# Fitting a minibinder to a phage tail tube protein

A binding site built largely from β-strands poses a mixed chemical problem. Its nonpolar side chains offer surface to bury, but nearby charges and backbone groups need new partners when water is displaced. Here the site belonged to a phage tail tube protein from Hyphomicrobiales, and the binder was a helical design of 71 residues.

Target sequence, possibly a single domain: MAGKDFGGQIRLRLSNGTSLSLRGTMTLKTTGRVVEAIRNQDGSIDRVSTLAPYGWEITCKDDGQDFEALLKADRFDATFIEDDNGKSHYYTRAFFVGDTSINRMNGEVSGLGGAAETYKSKG

Starting binder: SLKYKYRKAIANIPDSYVQLLLYYALFWPENLSEGTIRQIRRKIRREAKDKPKVLKKAMDLFDEMVKDLRQ

A model of the two together, with the target as the first chain:
């Protein structure tokens, strides 16, 4: 499934109405729970679970959007829409960070990372 | 692991968005350029500007965590 829609479009909508046209495969960093066993001095075992946030790394088309404003924005909700099947990915309480760079040869903006607290899909 | 060292400290910060910012740094340290570090600091300051104890705790923790993660 990943990469089969390589030339297809995924659109990103923010709660303020801003839209981005994504390029290539969107990388979703899934929530990973790491359960590790720790042996205590008395011989007992503790278990520790670490919750990871929902994250992404995206590349998008440079259509003149204000990427500095996106990086500065406070928390927002984000929807990723896959054009070919209409499936939506909903993220809440999200942010963008990163050192964005523009590749003048292909008109792409890269280095746009982010994370969110919750995720749901509809499709 | 560093995830063990910092997990409980982050969970004790009483602001879920500040926790998210700190968890981002903990789980994706490969993304921590100087620019990204500045952006995360700015977001923490903005979120916690009216909560000085939360702000100090979060910034001290973030600075310590970044130092460890870059080693």
């Amino acid at each position: 499934m990943a990469g089969k829609d390589f030339g297809g479009q995924i659109r990103l909508r923010l709660s303020n109405g801003t839209s981005l046209s994504l390029r290539g495969t969107m990388t979703l960093k899934t929530t990973g729970r790491v359960v590790e066993a720790i042996r205590n001095q008395d011989g007992s075992i503790d278990r520790v679970s670490t919750l990871a946030p929902y994250g992404w790394e995206i590349t998008c088309k440079d259509d003149g959007q204000d990427f500095e404003a996106l990086l500065k924005a406070d928390r927002f909700d984000a929807t990723f829409i896959e054009d070919d099947n209409g499936k939506s990915h909903y993220y809440t309480r999200a942010f963008f960070v990163g050192d964005t760079s523009i590749n003048r040869m292909n008109g792409e903006v890269s280095g746009l990372g982010g994370a969110a607290e919750t995720y749901k899909s509809k499709g | 692991s560093l995830k063990y060292k910092y997990r409980k400290a982050i969970a004790n910060i009483p602001d879920s968005y500040v926790q998210l910012l700190l968890y981002y740094a903990l789980f994706w340290p490969e993304n921590l350029s100087e620019g990204t570090i500045r952006q995360i600091r700015r977001k923490i300051r903005r979120e916690a500007k009216d909560k000085p104890k939360v702000l100090k705790k979060a910034m001290d923790l973030f600075d310590e965590m970044v130092k460890d993660l870059r080693q």

All structures and binding outcomes described here came from computational prediction, and none was measured.

Initially, the binder's second helix lay across target Pro53, Phe95 and Val97, while its third reached toward target Asp74 and Arg75. Each mutant was made from the current lead, the best binder so far, and compared with it.

## Thr24, Phe28 and Tyr47

With threonine in place of Tyr24, phenylalanine in place of Trp28 and tyrosine in place of Glu47, predicted affinity was far lower. Tyr24 had covered target Phe95 and Val97, Trp28 had rested against target Lys29, Pro53 and Gly55, and Glu47 had paired with target Arg75. The mutant could not be placed reliably, and no single mutation could be blamed.

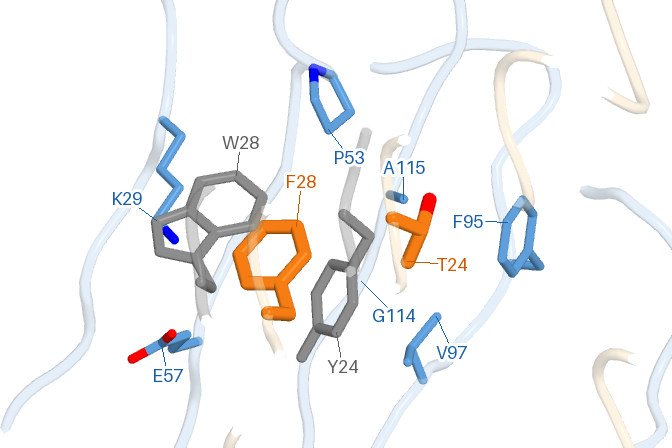
Phenylalanine in place of Trp28 and threonine in place of Tyr24, with old side chains gray, new ones orange, and target residues including Lys29, Phe95 and Val97 blue. Here and below, any dashes link polar atoms that lie close in one sampled model; some don't hold up in repeat predictions, and the text doesn't count them.

## Asp30

Aspartate in place of Glu30 was predicted to be neutral. This loop glutamate had only grazed target Lys29, and the shorter acid made no lasting contact, so there was probably little to lose.

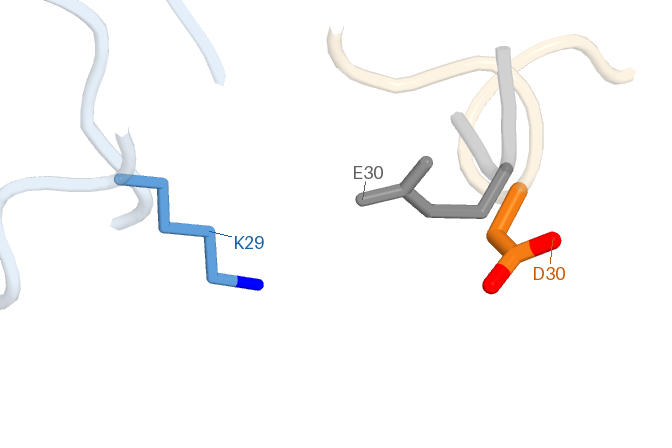
Aspartate in place of Glu30, near target Lys29.

## Lys33, Tyr40 and Arg43

Lysine in place of Ser33, tyrosine in place of Ile40 and arginine in place of Lys43 ranked far worse together. Ser33 had hydrogen-bonded to target Asp99, Ile40 had brushed target Val97, and Lys43 had bonded to the target backbone at Leu71, Ala73 and Phe96. Larger side chains may have crowded this region, but no dependable bound structure emerged to show it.

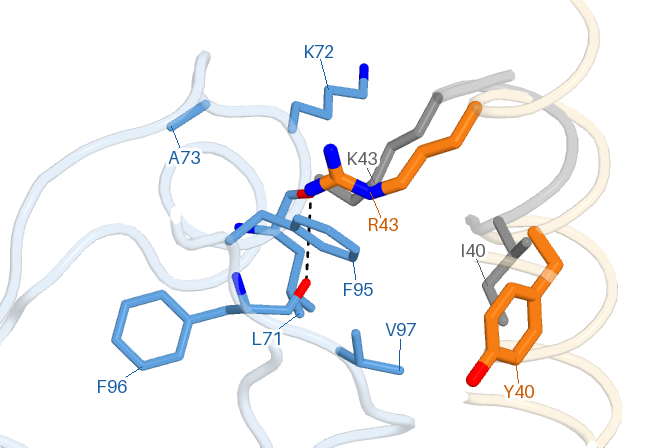
Arginine in place of Lys43 and tyrosine in place of Ile40, near target Leu71, Ala73 and Val97.

## Val36

Valine in place of Thr36, in the third helix, was computed to be favorable. Exchanging a hydroxyl for a methyl preserved contact with target Val97 and added Gly98, suggesting that a nonpolar group suited this spot. Elsewhere, binder Tyr23 gained target Leu51, while binder Tyr4 lost target Glu36. This mutant became the current lead.

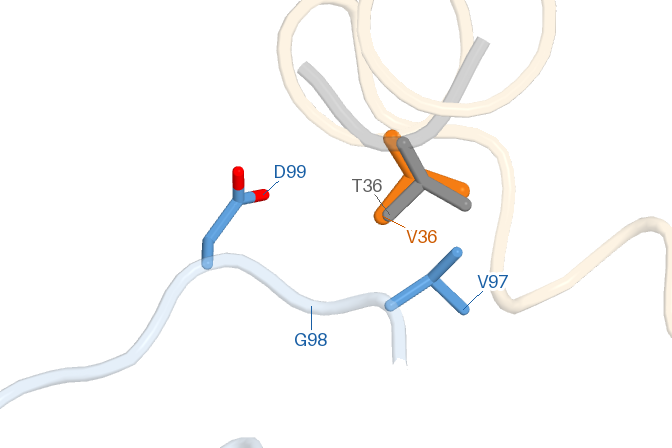
Valine in place of Thr36, near target Val97 and Gly98.

## Phe46

Phenylalanine in place of Arg46 left predicted affinity about the same and was not kept. The third-helix arginine had bonded to the backbone of target Lys72 and formed a salt bridge with target Asp74, which the ring merely skimmed. A new hydrogen bond from binder Tyr17 to the backbone of target Ala94 may have compensated.

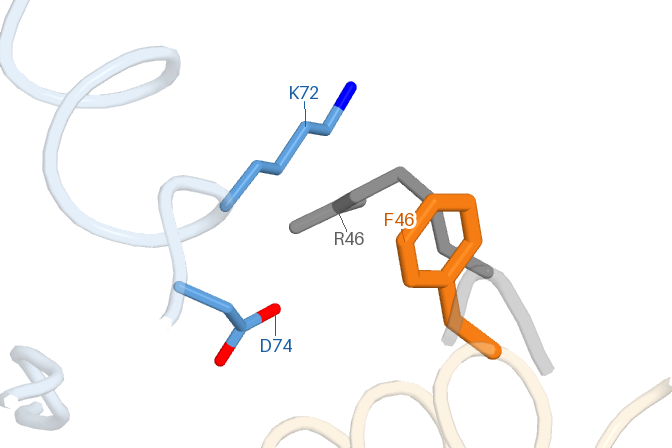
Phenylalanine in place of Arg46, near target Lys72 and Asp74.

## Asn47

Asparagine in place of Glu47 was predicted to stabilize the complex. A salt bridge to target Arg75 gave way to hydrogen bonds with both Asp74 and Arg75, and binder Tyr17 gained a bond to the backbone of target Ala94. A neutral amide plausibly suited these adjacent opposite charges better than an acid, which would repel the aspartate. Asn47 joined Val36 in the current lead.

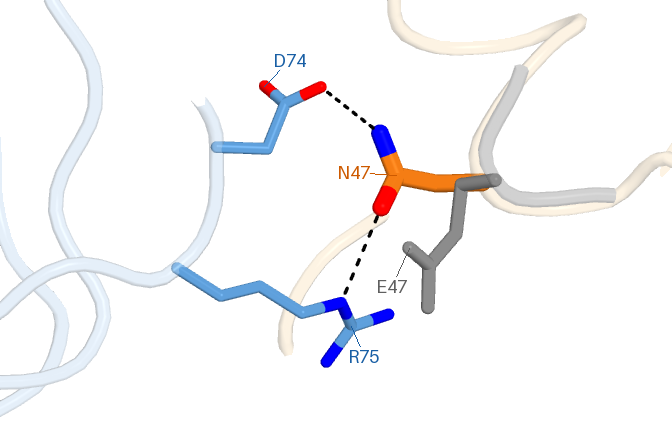
Asparagine in place of Glu47, near target Asp74 and Arg75.

## Lys31

Lysine in place of Asn31 ranked level with the current lead and was not adopted. The loop asparagine had scarcely reached target Lys29 and Glu57, whereas lysine formed a salt bridge with Glu57. The cost of stripping water from both charges may have cancelled their attraction.

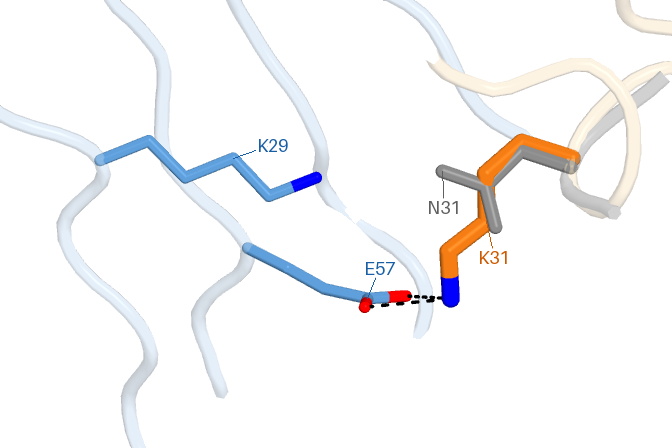
Lysine in place of Asn31, near target Lys29 and Glu57.

## Tyr27, Lys31 and Ile57

Combining tyrosine in place of Phe27, lysine in place of Asn31 and isoleucine in place of Lys57 was predicted to be neutral. Either ring at position 27 met target Val34, Ala52 and Pro53, and Lys31 again paired with target Glu57. Binder position 57, in the fourth helix, had no persistent target contact before or after. The current lead stood.

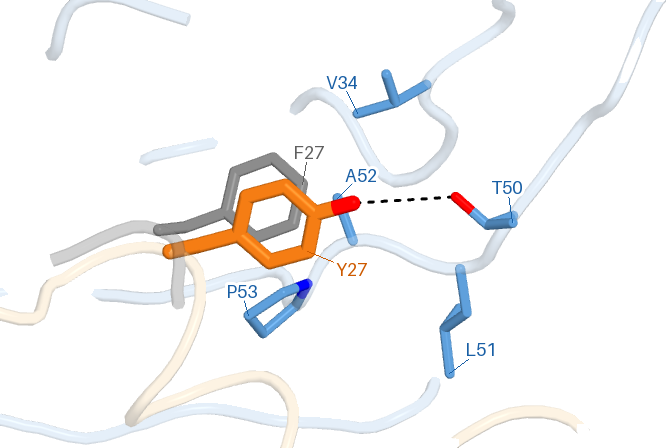
Tyrosine in place of Phe27, near target Val34, Ala52 and Pro53.

## Tyr27, Met39 and Arg43

Tyrosine in place of Phe27, methionine in place of Gln39 and arginine in place of Lys43 were computed to be highly unfavorable, with no trustworthy binding arrangement. Methionine lacked the amide through which Gln39 had bonded to the backbone of target Gly98. Arginine's broad tip may have fitted poorly where lysine had met target Leu71, Ala73 and Asp74. Both Arg43 mutants so far had fared badly, but neither isolated that mutation.

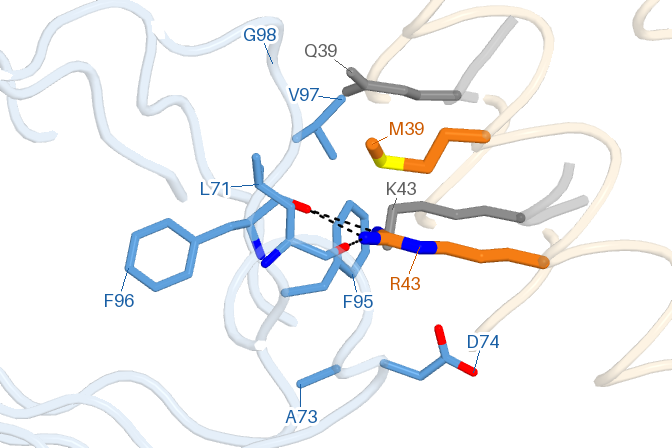
Arginine in place of Lys43 and methionine in place of Gln39, near target Leu71, Asp74 and Gly98.

## Leu23, Tyr27 and Lys31

With leucine in place of Tyr23, tyrosine in place of Phe27 and lysine in place of Asn31, predicted affinity hardly moved. Positions 23 and 27 both kept target Pro53 but lost target Leu51 and Val34, respectively, while Lys31 paired with target Glu57. The lost contacts were perhaps minor or offset, and the current lead was unchanged.

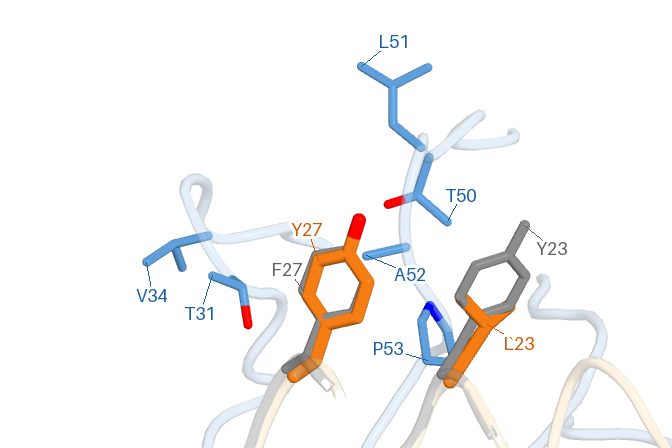
Tyrosine in place of Phe27 and leucine in place of Tyr23, near target Val34, Leu51 and Pro53.

## Met11, Trp17 and Val47

Methionine in place of Ala11, tryptophan in place of Tyr17 and valine in place of Asn47 were predicted to destabilize the complex greatly. Neither residue at position 11 engaged the target steadily. Trp17 spread over more target residues but lost tyrosine's hydrogen bonds to target Asp74 and the backbone of Arg75 and Ala94. Val47 gave up asparagine's bonds to target Asp74 and Arg75. Broader packing apparently could not replace this polar network.

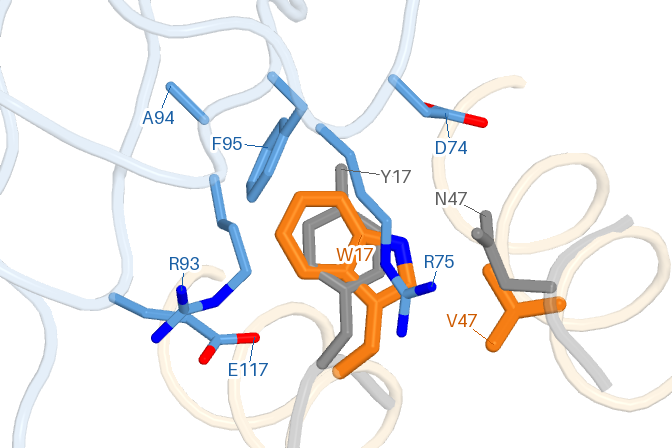
Tryptophan in place of Tyr17 and valine in place of Asn47, near target Asp74, Arg75 and Ala94.

## Asn35

Asparagine in place of Gly35 ranked about the same and was set aside. A glancing contact from the third helix to target Asp99 became a hydrogen bond, possibly worth no more than the bonds to water it replaced.

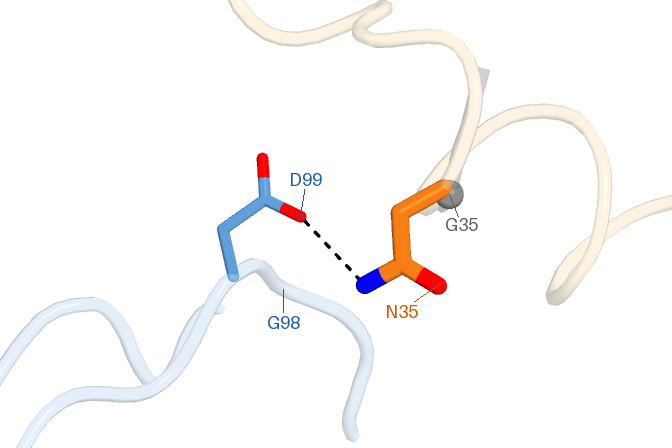
Asparagine in place of Gly35, near target Gly98 and Asp99.

## Tyr27, Asn28 and Lys31

Tyrosine in place of Phe27, asparagine in place of Trp28 and lysine in place of Asn31 gave higher predicted affinity. Tyr27 lay against target Thr50, Ala52 and Pro53. Asn28 traded tryptophan's packing for a hydrogen bond to target Lys29, and Lys31 formed its salt bridge with target Glu57. A more polar loop may have suited these charged strand residues. Earlier mutants containing Tyr27 and Lys31 had been neutral, hinting at a role for Asn28, but it was never tested alone. All three mutations entered the current lead.

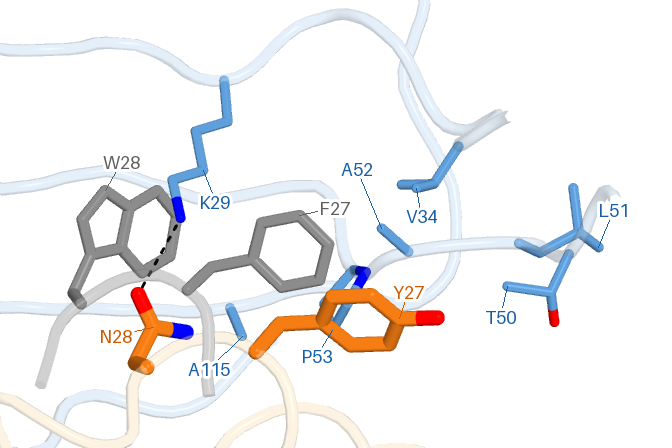
Tyrosine in place of Phe27 and asparagine in place of Trp28, near target Lys29, Thr50 and Pro53.

## Leu27

Leucine in place of Tyr27 was predicted to be neutral and was not retained. It kept target Pro53 but lost Thr50 and Ala52, while binder Tyr23 picked up target Leu51. An aromatic ring therefore seemed optional here.

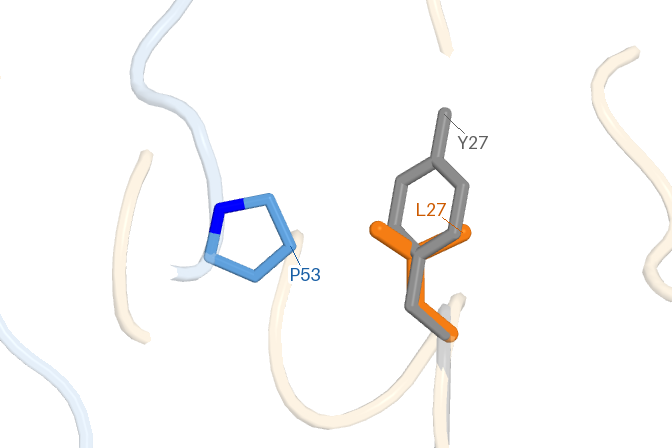
Leucine in place of Tyr27 near target Pro53, with the old binder laid onto the new pose.

## Pro7, Tyr21 and Arg39

Proline in place of Arg7, tyrosine in place of Leu21 and arginine in place of Gln39 ranked far worse. Arg7 had paired with target Glu36 and leaned on Val48 and Thr50. Leu21 had touched target Phe95, and Gln39 had met target Val97 and Gly98. Proline may have disrupted the first helix, or the larger residues may have clashed, but the mutant's placement was too uncertain to tell.

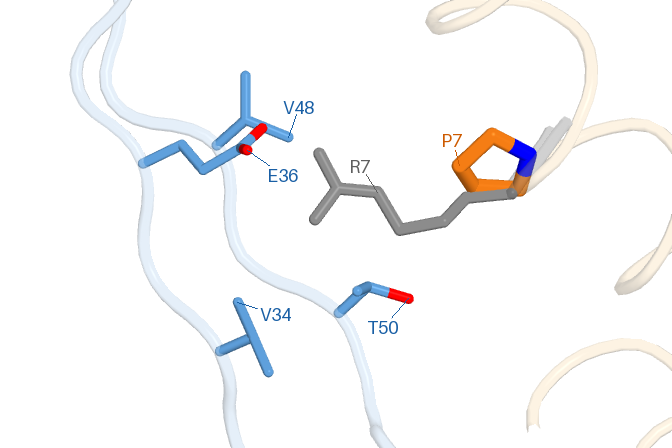
Proline in place of Arg7 near target Glu36, Val48 and Thr50, with the mutant laid onto the earlier design's pose.

## Gln20, Phe27 and Glu47

Glutamine in place of Leu20, phenylalanine in place of Tyr27 and glutamate in place of Asn47 were predicted to be strongly deleterious. Leu20 had nestled among target Pro53, Phe95, Ala115, Ala116 and Glu117. Glutamine kept only Phe95 of these, instead hydrogen-bonding to target Arg75 and the Arg93 backbone. Phe27 preserved the ring's contacts, but Glu47 lost target Asp74 and Arg75, making positions 20 and 47 the likelier causes.

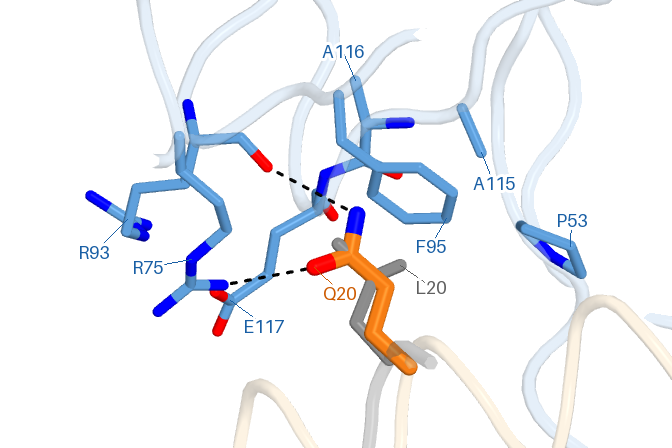
Glutamine in place of Leu20, near target Arg75, Arg93 and Phe95.

## Gln20

With glutamine in place of Leu20 alone, predicted affinity was far lower. Of leucine's target neighbors only Glu117 remained, and binder Tyr17 lost its own contacts with that glutamate. This mutation sufficed for a large predicted loss, probably because an amide matched the mostly nonpolar patch poorly.

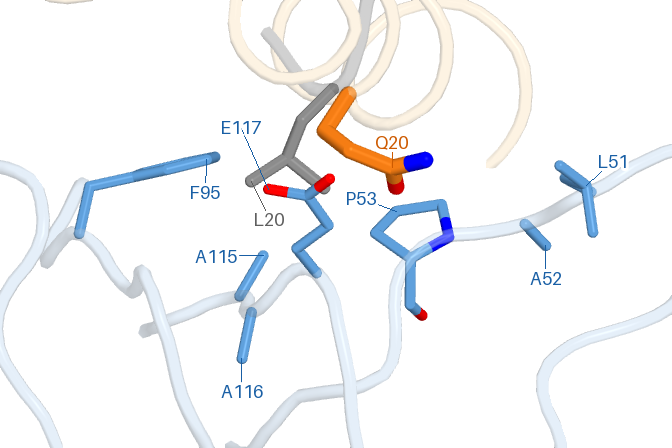
Glutamine in place of Leu20, near target Pro53, Phe95 and Glu117.

## The resulting design

The best design overall carried Tyr27, Asn28, Lys31, Val36 and Asn47. It ranked far better than the starting binder, and its interface was predicted with confidence.

Final binder: SLKYKYRKAIANIPDSYVQLLLYYALYNPEKLSEGVIRQIRRKIRRNAKDKPKVLKKAMDLFDEMVKDLRQ

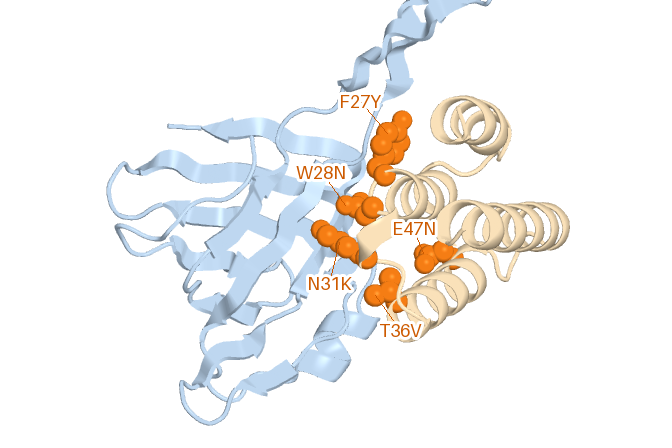
The final complex, with the target pale blue, the binder pale orange and side chains that differ from the start as orange spheres.

## What the predictions favored

The predictions favored a hydrophobic center, with binder Leu20, Leu21 and Tyr24 over target Phe95, and Val36 beside target Val97. Single mutations supported nonpolar side chains at binder positions 20 and 36, while position 27 accepted either a ring or leucine against target Pro53.

Around that center, they favored well-matched polar groups: binder Tyr17, Lys43 and a neutral amide at position 47 near target Asp74, Arg75 and the surrounding backbone. Binder Asn28 and Lys31, facing target Lys29 and Glu57, were favored as part of a combination.

The clearest thing to avoid was a polar amide at binder position 20. Mutants containing Pro7, Trp17, Thr24 or Arg43, or lacking Gln39, also ranked far worse, although each carried other mutations. Simply adding a salt bridge or hydrogen bond at the periphery did not raise predicted affinity.